# A minibinder against an archaeal Roadblock/LAMTOR2 protein

The target was an archaeal protein containing a Roadblock/LAMTOR2 domain, a compact fold of helices packed around a β-sheet. Its site combined an exposed strand edge, a neighboring helix rich in alanine and other nonpolar residues, and an arginine-bearing loop between them.

Target sequence: MLLRGRWRGAADAGATDGAPATDWMRASFFPADGFRWPMRQQVLEEFAAAEGVVWAGILSREGFIHEAAGADSSNLEGVGSLAPAMLDAADALSSASERGTTTRVTALGTAGTLVCERLAPDWHLLVRLEPGANLGLLRITLSGCCDRLRELL

Starting binder, 78 residues: MEEEKPPKPITIIVETKDGEYLVLMEVDKGGKIESYKVYYDRKKRPIRSSSKPIPKKMMEELKRVLRIALAMLKELEE

In silico complex, binder last:
Amino acid sequence: MLLRGRWRGAADAGATDGAPATDWMRASFFPADGFRWPMRQQVLEEFAAAEGVVWAGILSREGFIHEAAGADSSNLEGVGSLAPAMLDAADALSSASERGTTTRVTALGTAGTLVCERLAPDWHLLVRLEPGANLGLLRITLSGCCDRLRELL
Amino acid sequence: MEEEKPPKPITIIVETKDGEYLVLMEVDKGGKIESYKVYYDRKKRPIRSSSKPIPKKMMEELKRVLRIALAMLKELEE
Repeated sequence: MLLRGRWRGAADAGATDGAPATDWMRASFFPADGFRWPMRQQVLEEFAAAEGVVWAGILSREGFIHEAAGADSSNLEGVGSLAPAMLDAADALSSASERGTTTRVTALGTAGTLVCERLAPDWHLLVRLEPGANLGLLRITLSGCCDRLRELL
Repeated sequence: MEEEKPPKPITIIVETKDGEYLVLMEVDKGGKIESYKVYYDRKKRPIRSSSKPIPKKMMEELKRVLRIALAMLKELEE
């Protein structure tokens, strides 16, 4: 039950005389799947606006793009098609080193940095960062983004 | 064509519930893998410089990770 700020008004007051009215208001403001999509897009756009982020996308386990934010996301499809294989290969490597399953892979190259995050068994986050982006700061921001997205899947 | 420059390193960081480990590789401009350094950290801590030989059983999985990472990073160039 999250209320951002306080609402007041004559129209609202007319329906607020009982606990059922409060339940009705909460139910009215948070429809199931339709509400989560706009909230996920907003979370993604907020992250993509951070310094050093080029784009971010939420992908299915198969690599299909479901949501995307950021500038110049023309290479998201090509990179995204490889993301499931990357996470699977990283899982095999982690298992061979007895470190369990992989939650995130970061690849740093000269043209930029890519991050593959396992949000859930069927959902991945793929992020492109500019070359030389501040990974220390962005890891914190990225972790916050992932936590928020997991609540909205 | 001869390439005498040392290859640029590619850094791959893998995170698990048990911590993270860093894979440092040197790759020539043709994309070939020349050397590997694998740093293990049991927990999420800054990884200090140290290198250990890559166990044989891990080499094939490492090559697969590297090949896919290079393909993904190459997409950024186009």

The binder's first strand paired with target residues T103 to L108, while its helix lay along the target's from G78 to L93. Each variant was compared with its parent, the best design up to that point. All structures and binding effects here came from computation, not experiment.

## The binder helix and the paired strand

In comparison to the parent, the binder carrying E61W and E75W showed no change in predicted affinity. On the binder helix, W61 rested against target A92 and L93 just as the glutamate had, and W75 added target N75 to the existing contacts with G78 and V79. The large rings thus found little extra surface to cover.

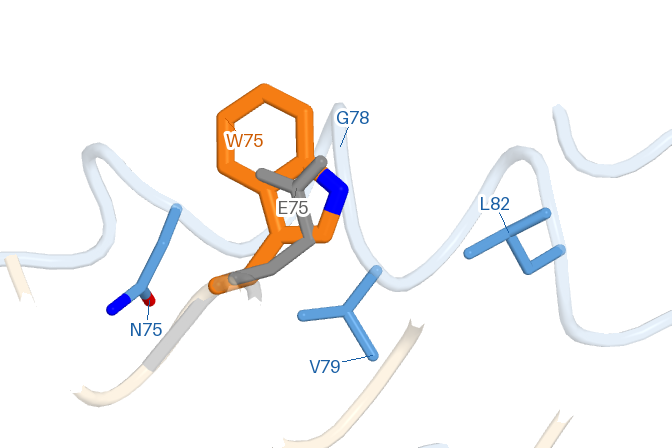
The E75W swap, with the old side chain in gray, the new one in orange, and target N75, G78, V79 and L82 in blue. These views use one predicted model apiece and draw its polar contacts as dashes; only those that persist from model to model count as bonds in the text.

For the E15D and V65M variant, expected binding was on par with the parent's. Binder E15, in the paired strand, had formed salt bridges with target R104 and R139. The shorter aspartate kept only the one to R139, but preserved the backbone hydrogen bonds to T103 and R104. In the helix, M65 stayed against target L93 and exchanged A89 for A90.

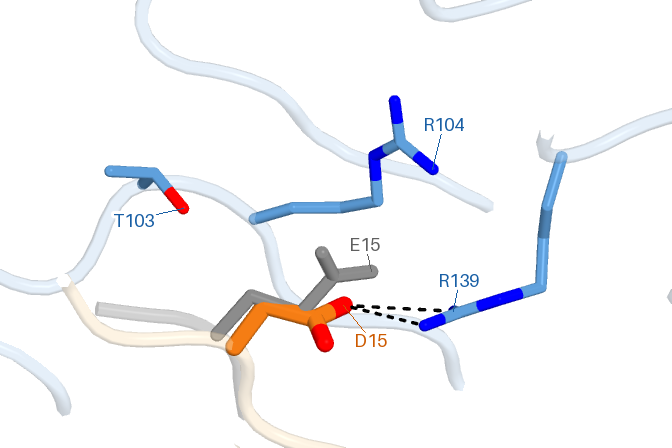
The E15D swap with target T103, R104 and R139.

The predicted effect of E15K, E61K and M72E on binding was strongly unfavorable, and the binder shifted on the target. K15 gave up both salt bridges and brought a positive charge near target R104, while K61 lost hold of A92 and L93. Binder M72 had nestled among target V79, L82, A83 and M86, whereas E72 reached only N75 and V79. A carboxylate suits such a greasy patch poorly, making M72E a plausible cause, though it was not tested alone.

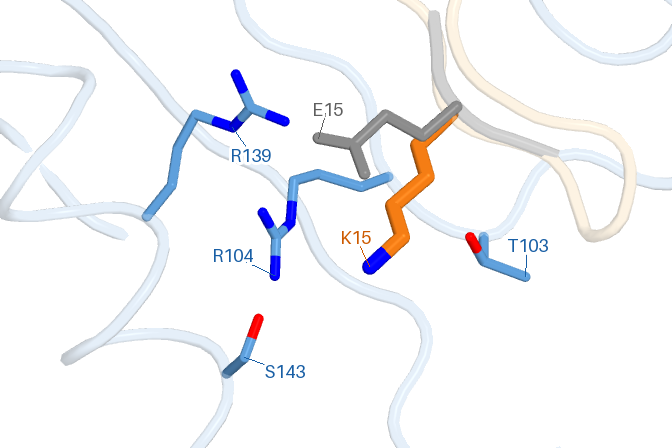
The E15K swap with target T103, R104, R139 and S143.

## Around target R99 and along the helices

Compared with the parent, the binder with Y40I, D41S and R64K showed unchanged affinity in the model. I40, in the binder's third strand, leaned on target R99 as the tyrosine had, suggesting that this contact needed no ring. S41 lost the aspartate's faint contact with R99, and K64 only grazed target A89, where the arginine had packed.

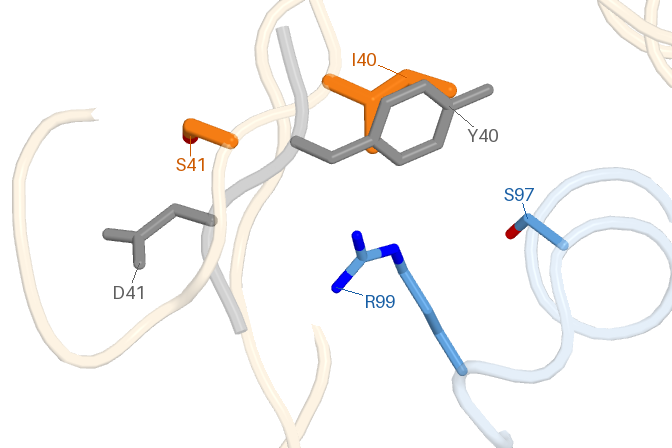
The Y40I and D41S swaps with target S97 and R99.

With E61P, L62E and E77K, binding was expected to match the parent's. P61 retained target A92 and L93, and E62 still met L93, although binder M58 lost its contact there. Proline is often tolerated near the start of a helix, which may explain its fit. At the binder's tail, K77 gave up only glancing contacts with target T110 and A111.

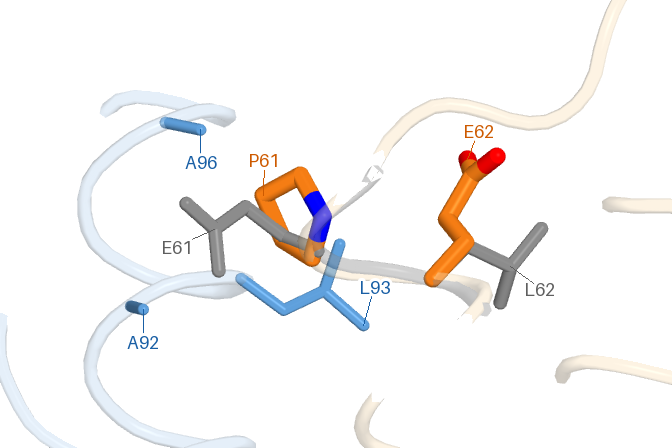
The E61P and L62E swaps with target A92, L93 and A96.

The computed effect of I12P, D41E and L73I on binding was unfavorable. Binder L73 had reached from the helix to target A107, L108, G109 and L114, but isoleucine, which branches closer to the backbone, kept only L114. P12 touched the target as lightly as I12 had, yet removed a backbone NH from the middle of a strand. Either could have hurt. E41 made no lasting contact, and binder E20 lost its salt bridge to target R139.

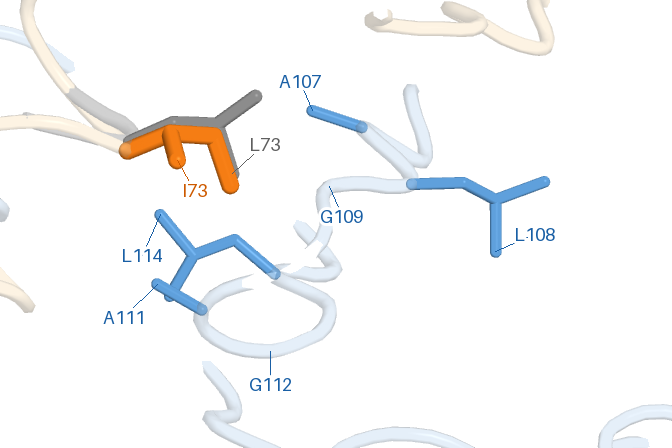
The L73I swap with target A107, L108, G109, A111, G112 and L114.

Relative to the parent, the binder carrying E15D and K17S showed no shift in predicted affinity. D15 again kept the R139 salt bridge and dropped the one to R104. In the loop after the binder's first strand, S17 hydrogen-bonded to the backbone of target T101, which the lysine had only brushed. These polar gains and losses may have canceled out.

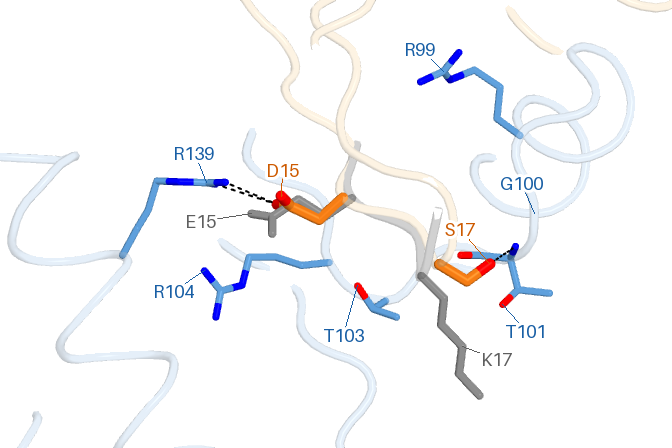
The E15D and K17S swaps with target R99, G100, T101, T103, R104 and R139.

For the E15K, E61P and R64K variant, predicted binding was stronger than the parent's, and it became the new parent. K15 kept the strand's backbone hydrogen bonds but lost both salt bridges and sat near the like-charged target R104. P61 held A92 and L93, K64 eased off A89, and binder V65 gained A90. These contacts did not explain the gain, and no single swap could be credited. Evidently the salt bridges at 15 were dispensable, so E15K alone was unlikely to account for the earlier large loss.

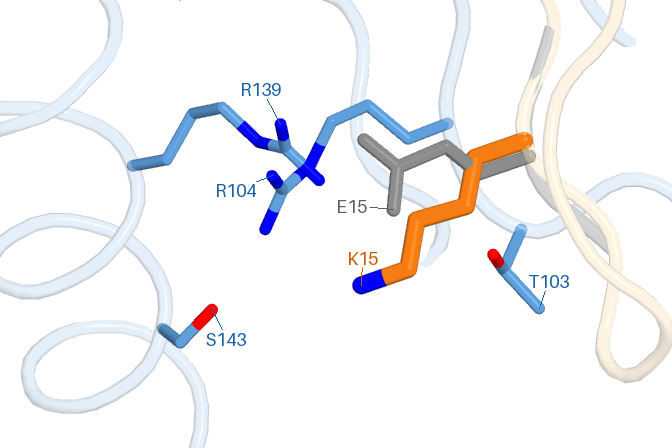
The E15K swap with target T103, R104, R139 and S143.

## Binder position 41 and the start of the helix

The modelled effect of D41T on binding was null. In the new parent, binder loop residue D41 formed a salt bridge with target R99, and threonine left only a passing contact. The bridge apparently contributed little, as is common for ion pairs exposed to water.

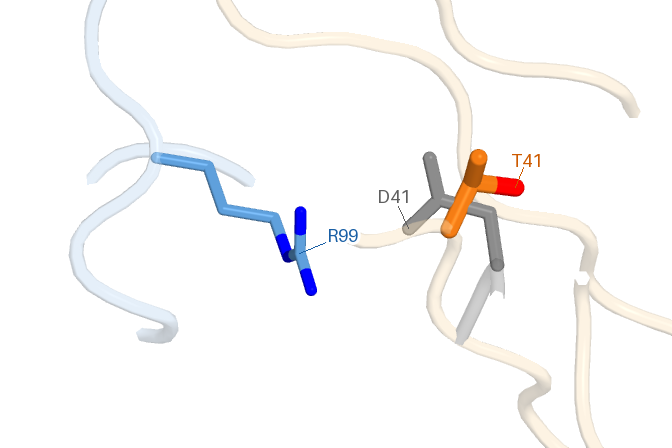
The D41T swap with target R99.

In comparison to the parent, the binder carrying D41K showed a predicted gain in affinity, and the swap was carried forward. K41 lost the R99 salt bridge and had no stable target contact of its own. Nearby, binder K17 gained a backbone hydrogen bond with R99, Y21 bonded to target S97, and V14 met V105, while K15 and T16 each lost a hydrogen bond. Since threonine had also removed the bridge, to no effect, lysine probably helped indirectly, perhaps by changing how the neighboring loops settled.

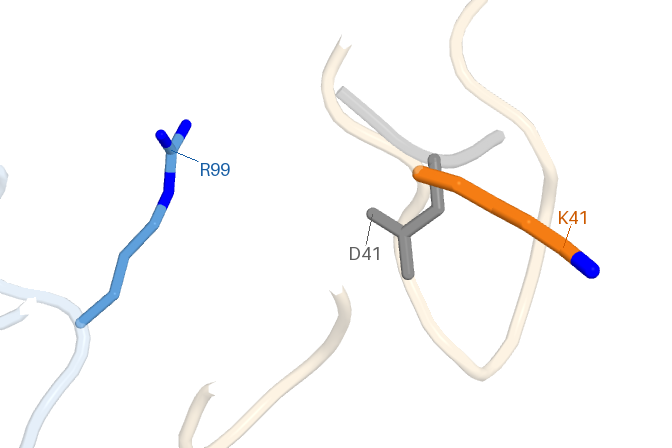
The D41K swap with target R99.

With R48Y and K57E, binding was expected to be stronger than the parent's, and both swaps were kept. Position 48, in the binder's fourth strand, stayed clear of the target. K57 had packed against target A96, hydrogen-bonded to its backbone and paired with E98, whereas E57 barely reached A96. Elsewhere, binder I12, I13 and V14 gained packing against target A107, T106 and A90 respectively, though V14 left V105. A better-seated strand could explain the gain, but which swap produced it remained unresolved.

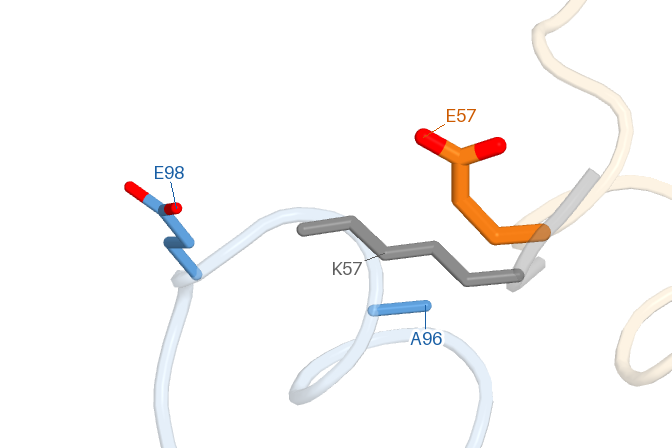
The K57E swap with target A96 and E98.

## The loop at binder 17 and the far half of the helix

The predicted effect of K17D and L66I on binding was unfavorable. Binder K17 had only skimmed target T101 and T103, while D17 hydrogen-bonded to R99 and T101 and packed against R99 and G100. Helix position 66 had no lasting target contact with either side chain. Binder I12 and V14 lost their hold on A107 and A90, which may have outweighed the new bonds.

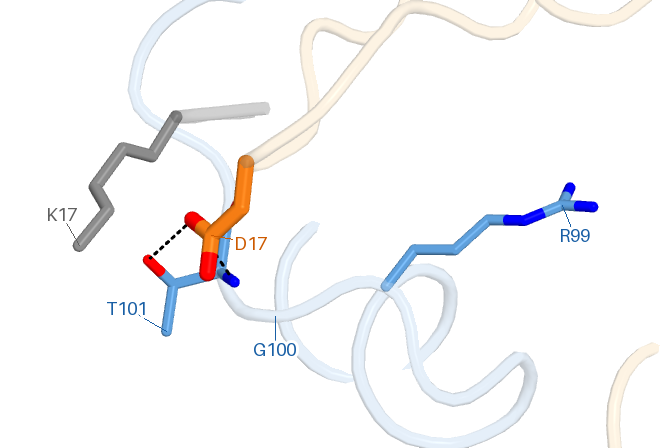
The K17D swap with target R99, G100 and T101.

Against the parent, the binder with I10L, K64W and L73V showed a loss of computed affinity. L10, like the isoleucine, only grazed the target strand, and W64 extended the lysine's A89 contact to target D88 and A92. V73, however, lost G109 and L114 and scarcely touched A111. This echoed L73I and suggested that a β-branched residue could not match leucine's reach, although both swaps came with others.

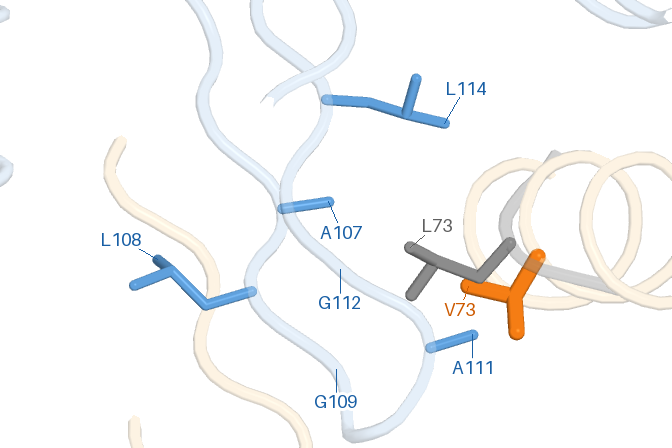
The L73V swap with target A107, L108, G109, A111, G112 and L114.

For the K17D and M25G variant, expected binding was weaker than the parent's. D17 again bonded to the backbone of target T101. Binder M25, in the second strand, had no steady target contact, but glycine favors sheets poorly and may have loosened the fold. Consistent with that, binder I12, I13 and V14 lost their packing against A107, T106 and A90.

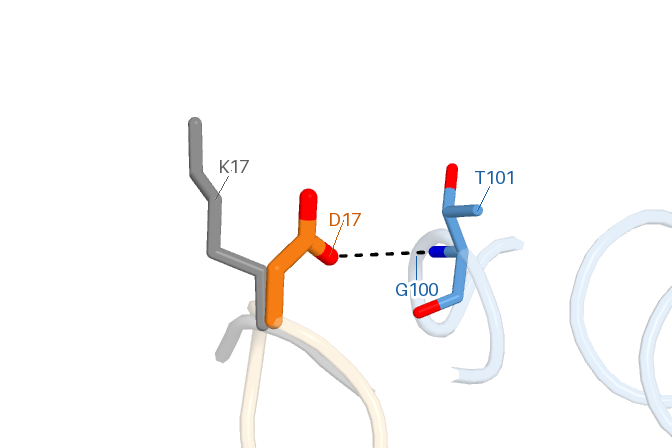
The K17D swap with target G100 and T101.

The modelled effect of A71K on binding was null. Alanine and lysine both only brushed target L82, so this position on the binder helix probably lay at the rim of the interface, with room for a long charged side chain.

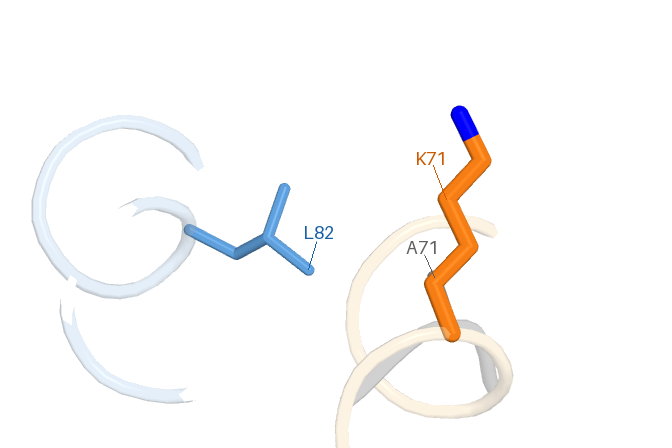
The A71K swap with target L82.

Compared with the parent, the binder carrying T16L, K17D and S51D showed no change in predicted affinity. L16 packed against target R99 as the threonine had, and binder Y40 gained a hydrogen bond to that arginine. D17 this time made only light contact with T101 and T103, and loop residue 51 remained away from the target.

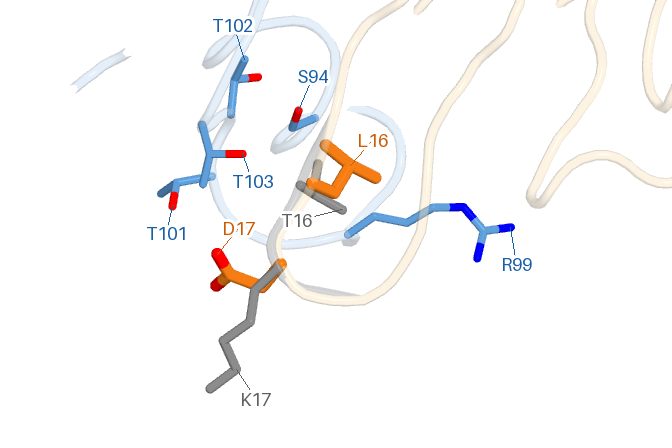
The T16L and K17D swaps with target S94, R99, T101, T102 and T103.

With K17D and E75K, binding was expected to be on par with the parent's. D17 bonded to target T101 and touched G100. Binder K75 kept G78 and V79 and added L82, while L76 lost A111. K17D had now appeared in two neutral variants, pointing to its partners, L66I and M25G, as the likelier sources of the earlier losses.

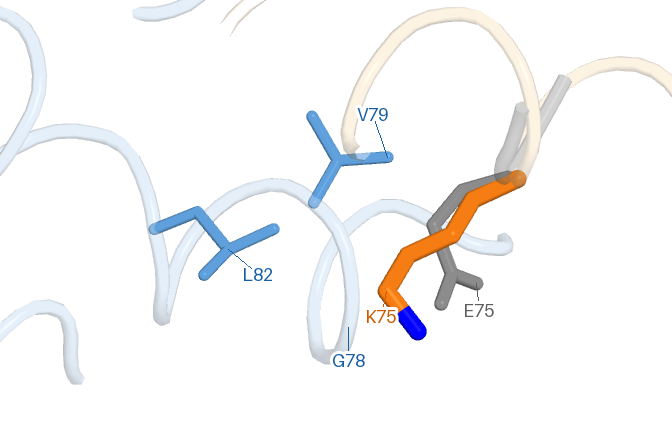
The E75K swap with target G78, V79 and L82.

## What the target wanted

The best design carried E15K, D41K, R48Y, K57E, E61P and R64K. It had a confidently modelled interface and was predicted to bind far better than the starting binder.

Final binder: MEEEKPPKPITIIVKTKDGEYLVLMEVDKGGKIESYKVYYKRKKRPIYSSSKPIPKEMMEPLKKVLRIALAMLKELEE

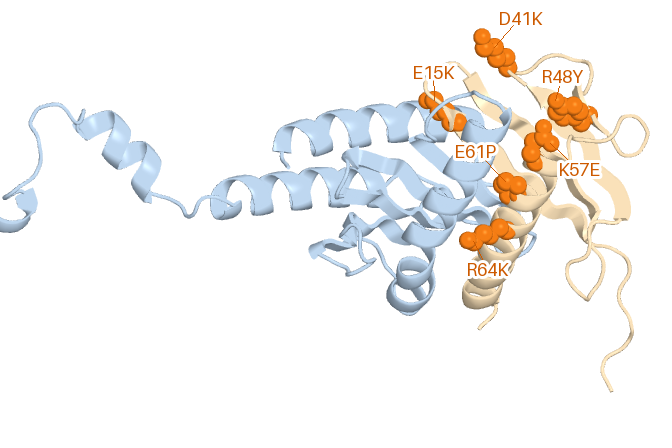
The final complex, with the target in pale blue, the binder in pale orange, and side chains that differ from the start as orange spheres.

The predictions favored an intact strand pairing, with binder positions 11, 13 and 15 hydrogen-bonded through the backbone to target L108, T106, R104 and T103. Nonpolar I12, I13 and V14 supplied packing around it. Position 15 accepted either charge, so matching the target's arginines with acids appeared unnecessary.

They also favored a largely hydrophobic helix face: binder M58, P61 and L62 over target L93, V65 over A89 and A90, I68 over A85 and M86, M72 among V79, L82, A83 and M86, and L73 and L76 against L114. Methionine at 72 and leucine at 73 looked the most important to keep, while 61, 62, 71 and 75 tolerated quite different side chains. Around target R99, binder T16, Y21 and Y40 provided contact, and lysine at 41 was the only swap shown to improve predicted binding by itself.

The changes to avoid, each inferred from variants with several swaps, were a charge at 72, β-branched residues at 73, proline or glycine within the binder's strands, and possibly isoleucine at 66. Extra salt bridges, loop hydrogen bonds and bulky rings at the rim brought no dependable gain in the predictions.